# Mutating a minibinder against an Actinomycetota glycolipid-binding family protein

The surface this binder covered was a patch of β-strands and neighboring loops on a glycolipid-binding family protein from Actinomycetota. It mixed aromatic and aliphatic side chains with polar and acidic ones, and the 83-residue minibinder lay against it mainly through helices 1 and 3.

Target sequence: MVLWSGLDVWTAEAARVELNDDGLRATGTQLGAEQVPYRLDYALDATGPGFATRHMRVAAAGEGWRRSIDLLRDDGGGWRCDADAEGDVDLPAPGGDLSALGPDALDCDLGLSSLTNLMPIRRHALHERAGRRDIVVAWISVPDLAVTIDPQTYEHLRTGVVRFSQPDGFSADIEVDADGLVLHYPQIARRVRTAPSDVA

Starting binder: GKKRMSWYYFRSQLKNLQSAIDKSDDLDEQEQLVLDKIELSKEGVDSYENPDEEVKEGVEENAISITKVIKKQLKDVRKKKKQ

Predicted complex (target, then binder):
Amino acid sequence: MVLWSGLDVWTAEAARVELNDDGLRATGTQLGAEQVPYRLDYALDATGPGFATRHMRVAAAGEGWRRSIDLLRDDGGGWRCDADAEGDVDLPAPGGDLSALGPDALDCDLGLSSLTNLMPIRRHALHERAGRRDIVVAWISVPDLAVTIDPQTYEHLRTGVVRFSQPDGFSADIEVDADGLVLHYPQIARRVRTAPSDVA
Amino acid sequence: GKKRMSWYYFRSQLKNLQSAIDKSDDLDEQEQLVLDKIELSKEGVDSYENPDEEVKEGVEENAISITKVIKKQLKDVRKKKKQ
Repeated sequence: MVLWSGLDVWTAEAARVELNDDGLRATGTQLGAEQVPYRLDYALDATGPGFATRHMRVAAAGEGWRRSIDLLRDDGGGWRCDADAEGDVDLPAPGGDLSALGPDALDCDLGLSSLTNLMPIRRHALHERAGRRDIVVAWISVPDLAVTIDPQTYEHLRTGVVRFSQPDGFSADIEVDADGLVLHYPQIARRVRTAPSDVA
Repeated sequence: GKKRMSWYYFRSQLKNLQSAIDKSDDLDEQEQLVLDKIELSKEGVDSYENPDEEVKEGVEENAISITKVIKKQLKDVRKKKKQ
């Protein structure tokens, strides 16, 4: 179990992570109050040595409302987003048109989350080796779950530090552990230190 | 003091506006959408000048960088309209 605490906005995120050289499978919960109070649960399947997204399900709920999306990427690189919403809340509609997202796009990125940076970092070993990658992702806004196409850049600065940037001018130097999991994502979150499970 | 929108929310809304710009074939519409981005970013700049909270790591640098990019985008659209 990995935990993160939000920095600029209050959030708490907990993820159960199954990670190895053959991919990532994760389930998580994000609590927040951005725009409205919410609980968000996600299930990510990025199994395979390239860490390409196969399925990302996200469900968000608050008082009197709930919504969900399923992001699916097939073996040919086609993306589909199914969305559902119930209840009244003043938020943008969930989902979005990903038809312009080409077959080379491999990633989703969950807003205010520190988990989904893992896939491009591990795919290119950017936590360990010099490199710079320009990618395009399915970006998921929270808590509304609107999905847009987002260009991003990941760049190795040094061991354990990867620069993330976007064309809108945003940049953050993300500190990661030896597995590529976020330790400190400026403006977004800091990983909570937990006690070892083998207590003497 | 009045509650301010978070920097995350401004960035989320800027992405929505950029998606609309990317889909537009109309330079007058693109110019108006970029002007909407500028107006939105002014709320972020005001947060720096009158902070309700401790200054957050990297937020000031990002706000300056984002504002510069949007202003350049406006100049580029206006240049295209004059061609």

All structures and outcomes here were computed, and none was measured in an experiment. Each trial was built on the running best and compared with it. Mutations always refer to the binder.

## Trial 1: N62S

Asn62, in binder helix 3, rested on the target's Phe170 and hydrogen-bonded to Gln187 and the backbone of Ser171. The serine variant came out behind in the prediction. It could not be placed reliably on the target, so its contacts were unknown. Serine is also polar, but it was probably too short to bridge the partners that the asparagine amide reached.

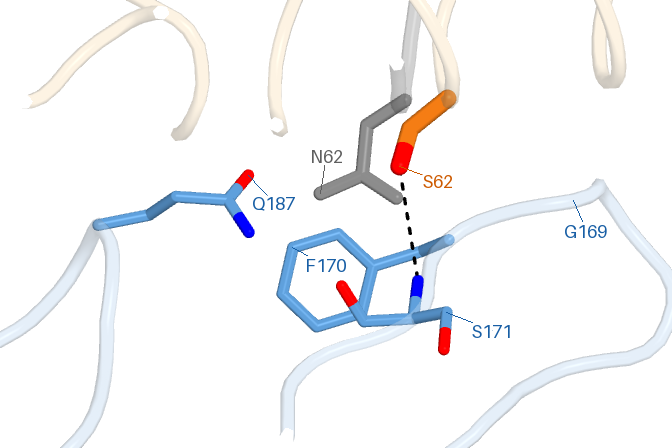
N62S beside target Gly169, Phe170, Ser171 and Gln187, with the old side chain gray, the new one orange and target residues blue. Each close-up shows one of several predicted models, with close polar atoms joined by dashes; the discussion ignores those that don't recur across predictions.

## Trial 2: R11Y

In binder helix 1, Arg11 hydrogen-bonded to the target's Gln166 and lay against Phe170. The calculation strongly disfavored tyrosine here and gave no dependable binding arrangement. Arginine can lie along an aromatic ring while donating hydrogen bonds from its tip, and a stiffer, uncharged tyrosine may have been unable to do both in this space.

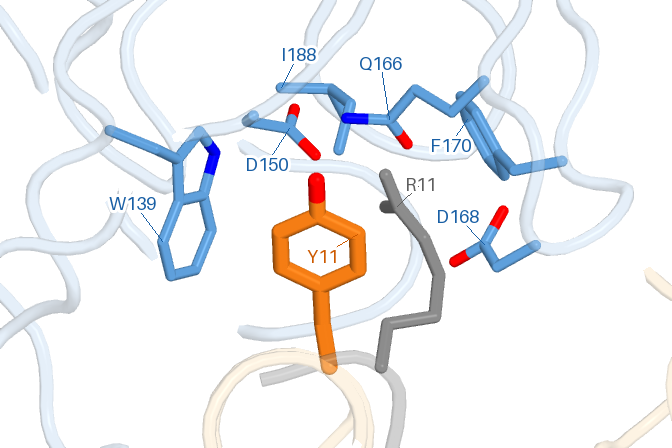
R11Y overlaid on the earlier pose, near target Trp139, Asp150, Gln166 and Phe170.

## Trial 3: K15E/E57D

The binder's Lys15, in helix 1, leaned on target Trp139 and formed a salt bridge with Asp150. Glu57, in helix 3, only grazed target His184, Pro186 and Gln187. This pair fell far behind in the prediction, with no trustworthy model of the complex. Putting a negative charge next to Asp150 was the likelier cause, although neither mutation was tested alone.

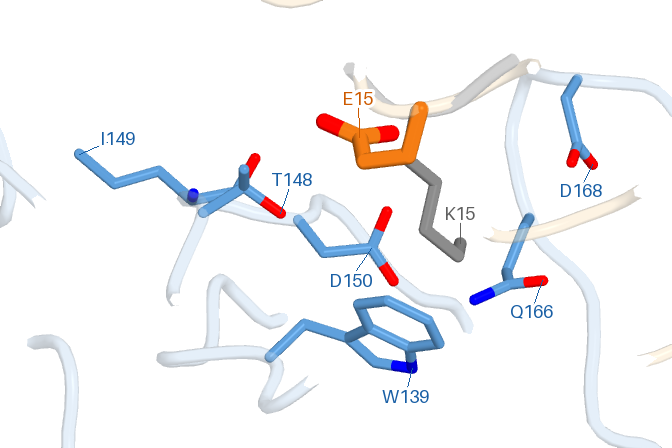
K15E overlaid on the earlier pose, near target Trp139, Thr148, Asp150 and Gln166.

## Trial 4: Y8Q/I66A

Tyr8 of binder helix 1 nestled among the target's Glu34, Gly111, Leu112, Trp139 and Val142, and hydrogen-bonded to the Val142 backbone. Ile66 of helix 3 covered target Gly169 and Phe170. With both replaced, the modelled interface deteriorated sharply and the binder's placement became uncertain. Both mutations removed nonpolar surface, so either or both could have been responsible.

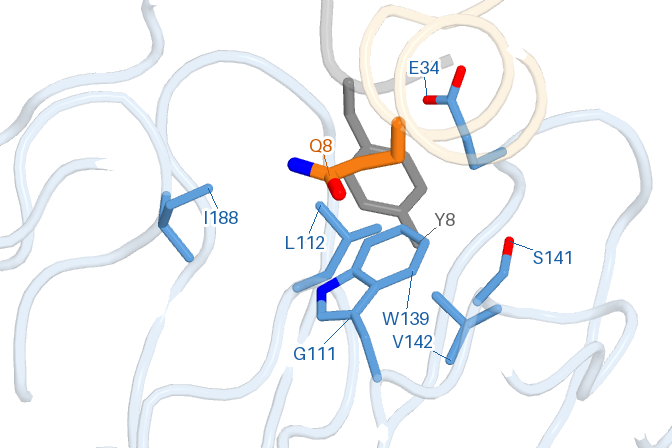
Y8Q with target Glu34, Gly111, Leu112, Trp139 and Val142.

## Trial 5: S6D/K15R

Binder Ser6, in the loop before helix 1, hydrogen-bonded to target Glu34, while Lys15 met Trp139 and Asp150. The combination was heavily disfavored by the calculation, which found no convincing way to dock it. An aspartate would be expected to repel Glu34. Arginine preserved the charge at position 15 but changed the shape, and its own effect could not be separated.

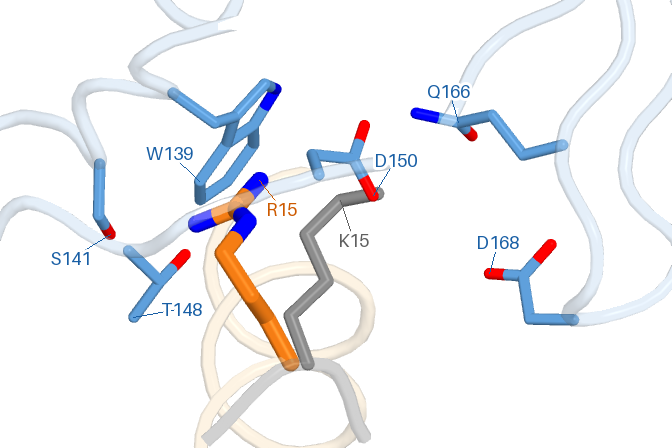
K15R overlaid on the earlier pose, near target Trp139, Asp150, Gln166 and Asp168.

## Trial 6: Y8K

Here binder Tyr8 was changed alone, in its niche beside target Leu112, Trp139 and Val142. Lysine came out far behind in the prediction, and the complex could not be modelled with confidence. Although acidic Glu34 was nearby, a flexible, charged chain was presumably a poor substitute for a broad ring in these largely nonpolar surroundings.

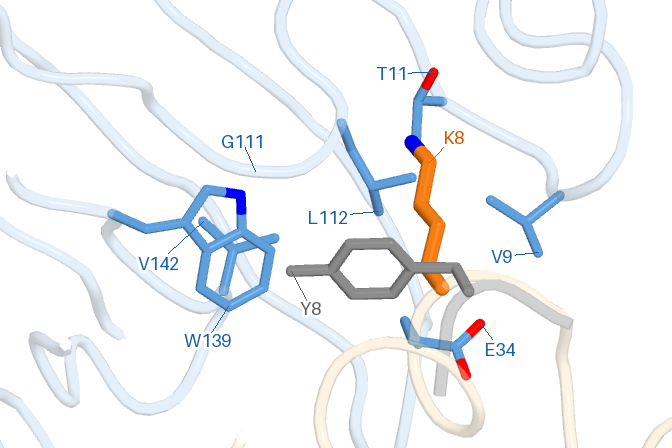
Y8K overlaid on the earlier pose, among target Glu34, Gly111, Leu112, Trp139 and Val142.

## Trial 7: R11Y/K56I

This trial changed binder Arg11, the partner of target Gln166 and Phe170, together with Lys56 of helix 3, which touched target Asp8. The calculation disfavored the pair by a wide margin and left its position unresolved. R11Y had done the same alone, so the result showed only that K56I did not rescue it.

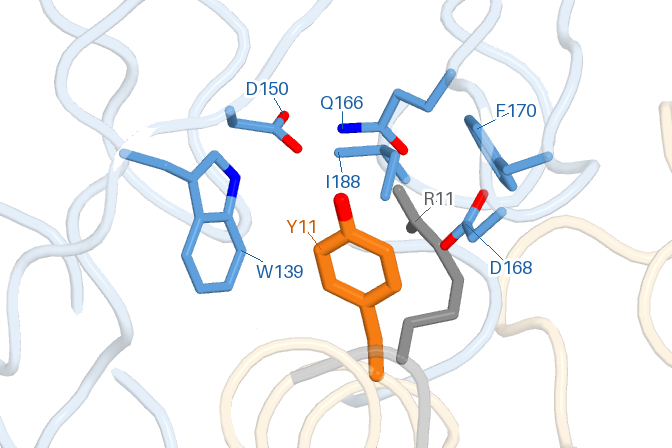
R11Y overlaid on the earlier pose, with target Gln166, Asp168, Phe170 and Ile188.

## Trial 8: D25K

Asp25 sat in a binder loop and had no lasting contact with the target. Reversing its charge improved the modelled interface greatly, and D25K was carried forward in a new running best.

Lys25 made no stable contact either. Elsewhere, binder Tyr48 now touched and hydrogen-bonded to target Asp8, and Val55 met Leu7. A more positive binder may have suited this acidic surface, or the loop may have influenced how the helices sat. No local contact accounted for the gain.

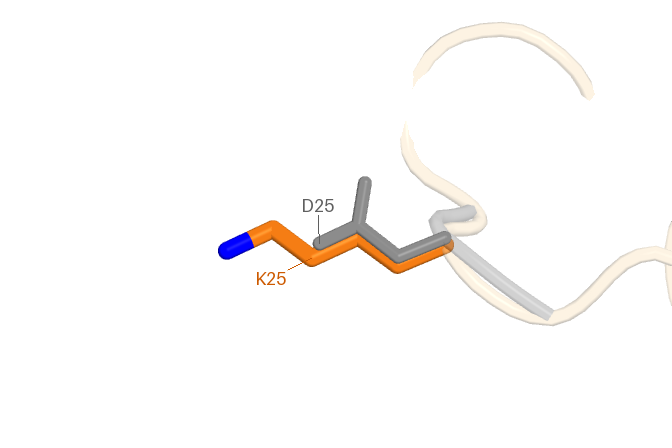
D25K, with no target residue close enough to be drawn.

## Trial 9: K15M

In the new running best, binder Lys15 still leaned on target Trp139, though its salt bridge was no longer a steady feature. Methionine came out behind in the prediction. It lay against both Trp139 and Asp150, so packing was preserved. What it lacked was a positive charge, which may have been useful near Asp150 even without a persistent ion pair.

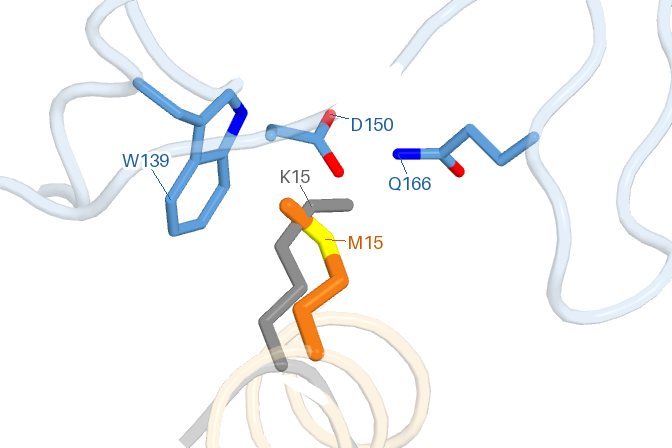
K15M with target Trp139, Asp150 and Gln166.

## Trial 10: V55T/I66Q

Both positions were in binder helix 3, where Val55 touched target Leu7 and Asp8, and Ile66 covered Gly169 and Phe170. The prediction was essentially level, and the running best stayed.

Thr55, similar in shape to valine, kept the same neighbors. Gln66 held on to Gly169 and exchanged Phe170 for packing and a hydrogen bond with Asp168, while binder Trp7 lost its hydrogen bond to target Gln187. The gains and losses may simply have cancelled.

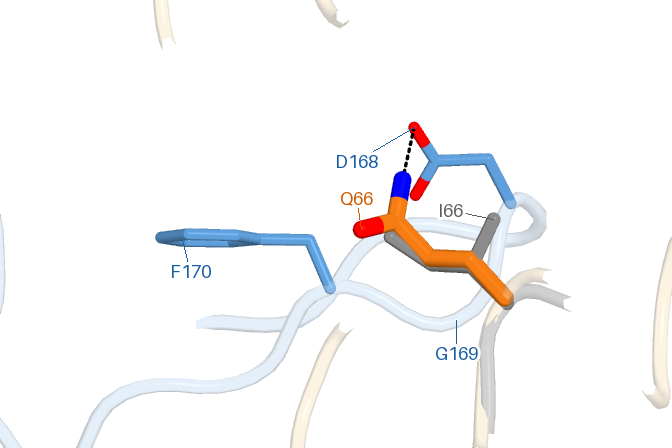
I66Q with target Asp168, Gly169 and Phe170.

## Trial 11: K15I/V55R

Binder Lys15 rested on target Trp139, and Val55 on Leu7 and Asp8. Replacing the two made the modelled interface deteriorate severely.

The new contacts looked attractive: Ile15 still touched Trp139, and Arg55 kept its neighbors while adding a salt bridge to Asp8 and a hydrogen bond to the Leu7 backbone. Losing the charge at position 15 probably contributed, as with methionine, but arginine may have had its own cost. A new salt bridge did not guarantee a better design.

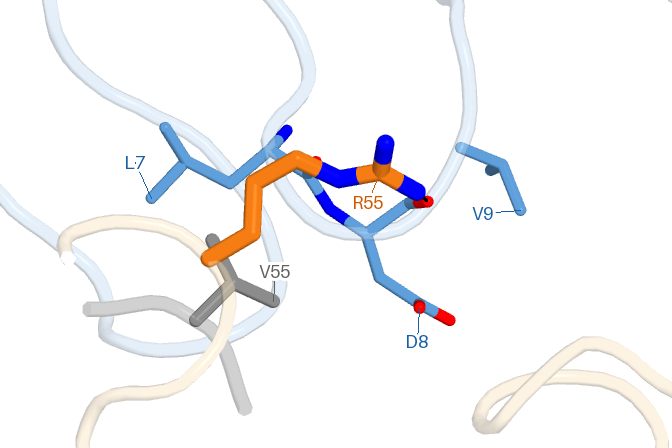
V55R with target Leu7, Asp8 and Val9.

## Trial 12: G58S

Gly58, in binder helix 3, made only glancing contact with target Gln187. The calculation strongly disfavored serine. The new side chain pressed against Gln187, and the binder shifted on the target. Glycine probably let the helix approach so closely that even a small addition disturbed the fit.

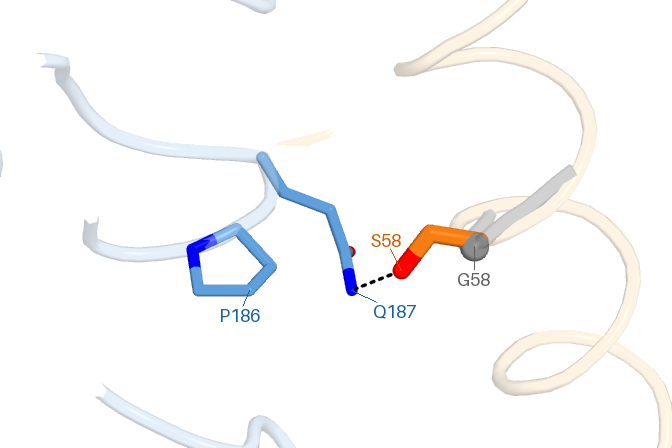
G58S with target Pro186 and Gln187.

## Trial 13: N16F

Asn16 of binder helix 1 just brushed target Thr148. Phenylalanine came out ahead in the prediction, so N16F joined D25K in the running best. The ring settled on Ala146 and Thr148, both in the target's strands. Their small side chains offered accessible methyl groups, and covering them likely extended the nonpolar interface.

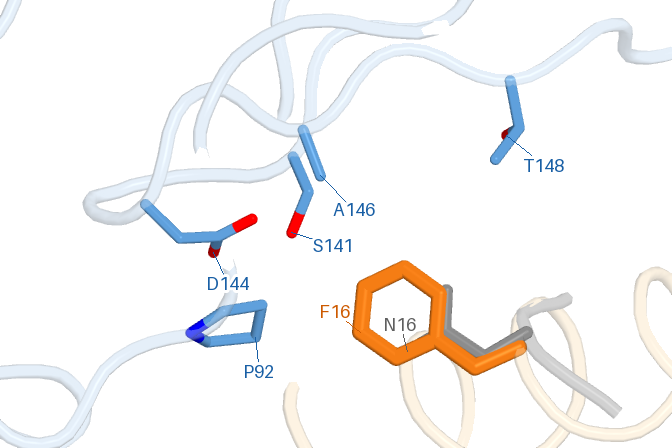
N16F with target Pro92, Ser141, Asp144, Ala146 and Thr148.

## Trial 14: V59A

Binder Val59, in helix 3, sat against target Gln187. Trimming it to alanine made little difference to the calculation, and the mutation was not kept. Ala59 scarcely reached Gln187, but binder Lys15 gained contact with target Asp150 and binder Glu54 hydrogen-bonded to His184. Either the valine contributed little or these adjustments compensated.

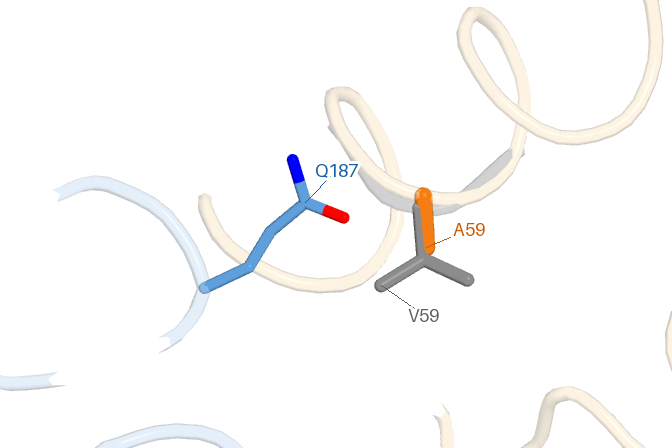
V59A with target Gln187.

## Trial 15: Y8F/Q18K

Binder Tyr8 occupied its usual niche, now hydrogen-bonding to target Ser141 as well as the Val142 backbone. Gln18, further along helix 1, had no regular target partner. The double mutant landed far behind in the prediction, without a reliable placement. Phenylalanine keeps the ring but lacks the hydroxyl, which suggested that tyrosine's hydrogen bonding mattered too. A contribution from Q18K could not be excluded.

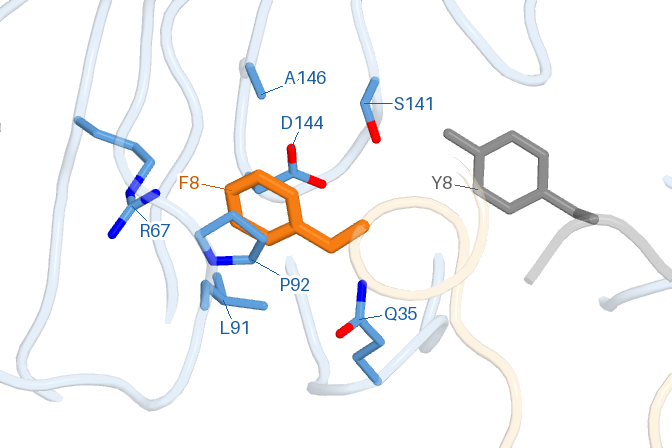
Y8F overlaid on the earlier pose, with target Gln35, Pro92, Ser141, Asp144 and Ala146.

## Trial 16: I66L

Binder Ile66 lay over target Gly169 and Phe170. On changing it to its isomer leucine, the modelled interface deteriorated greatly.

Leu66 touched Asp168 instead, and the binder's Trp7 and Tyr48 lost their hydrogen bonds to target Asp8, with Tyr48 losing its packing there too. Lys15 gained contact with Asp150. Shape seemed more important than hydrophobicity, since the tolerated glutamine variant had stayed on Gly169 whereas leucine left it.

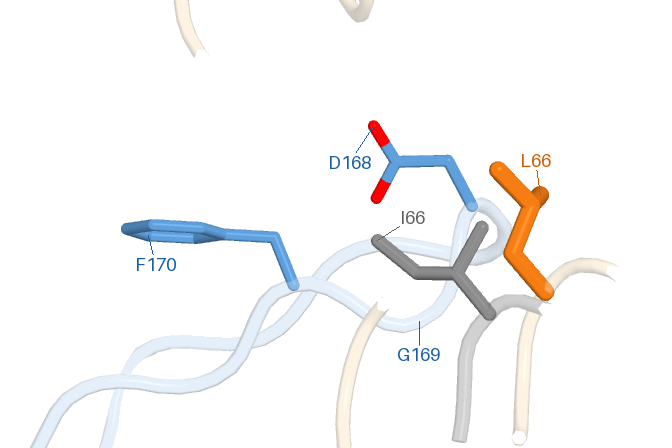
I66L with target Asp168, Gly169 and Phe170.

## Trial 17: D22N/V55I

Asp22, in binder helix 1, had no consistent target contact, and Val55 at this stage touched only target Asp8. The calculation favored the pair, and both mutations were carried forward.

Asn22 remained without a partner, while Ile55 reached Leu7, Asp8 and Gln187. Binder Lys15 gained a hydrogen bond to target Gln166, and Tyr48 let go of Asp8. Fuller packing at position 55 and one less negative charge were both plausible benefits, but neither was isolated.

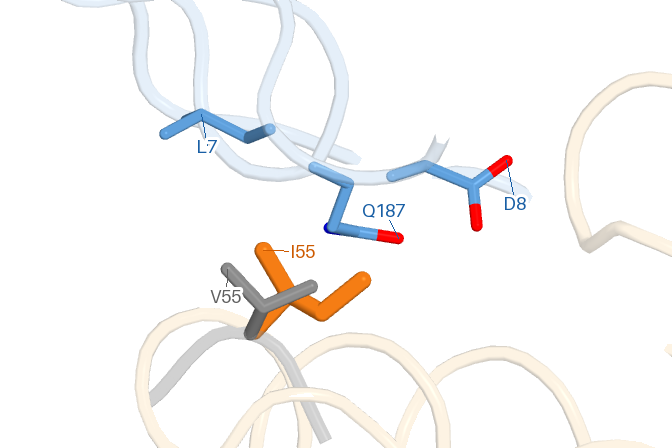
V55I with target Leu7, Asp8 and Gln187.

## The resulting design

The best design overall carried N16F/D22N/D25K/V55I. It came out far ahead of the start in the prediction, with a confidently modelled interface.

Final binder: GKKRMSWYYFRSQLKFLQSAINKSKDLDEQEQLVLDKIELSKEGVDSYENPDEEIKEGVEENAISITKVIKKQLKDVRKKKKQ

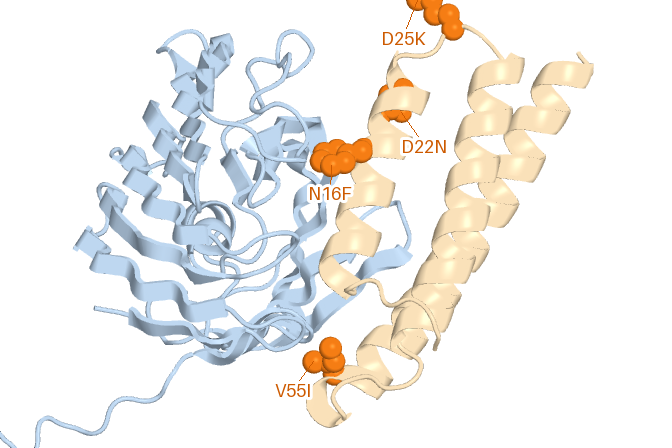
The whole final complex, with the target pale blue, the binder pale orange and side chains that differ from the start as orange spheres.

## What this target wants from a binder

On binder helix 1, the predictions favored Tyr8 in the niche around target Leu112, Trp139 and Val142, probably for both its ring and its hydroxyl. They also favored Arg11 against Gln166 and Phe170, Lys15 between Trp139 and Asp150, and an aromatic ring at position 16 over Ala146 and Thr148.

On helix 3, they favored glycine at position 58 next to target Gln187, an asparagine at 62 able to reach Ser171 and Gln187, and a side chain at 66 that stayed on Gly169, as isoleucine did. Position 55 accommodated medium-sized, β-branched residues near Leu7 and Asp8, and position 59 tolerated alanine. Away from the interface, removing negative charge accompanied predicted gains, though only D25K was tested alone.

The calculations argued against replacing Tyr8 or Arg11, removing the charge at position 15, adding bulk at 58, shortening Asn62 or putting leucine at 66. Acidic residues facing target Glu34 or Asp150 also looked unfavorable, although that evidence came only from paired mutations.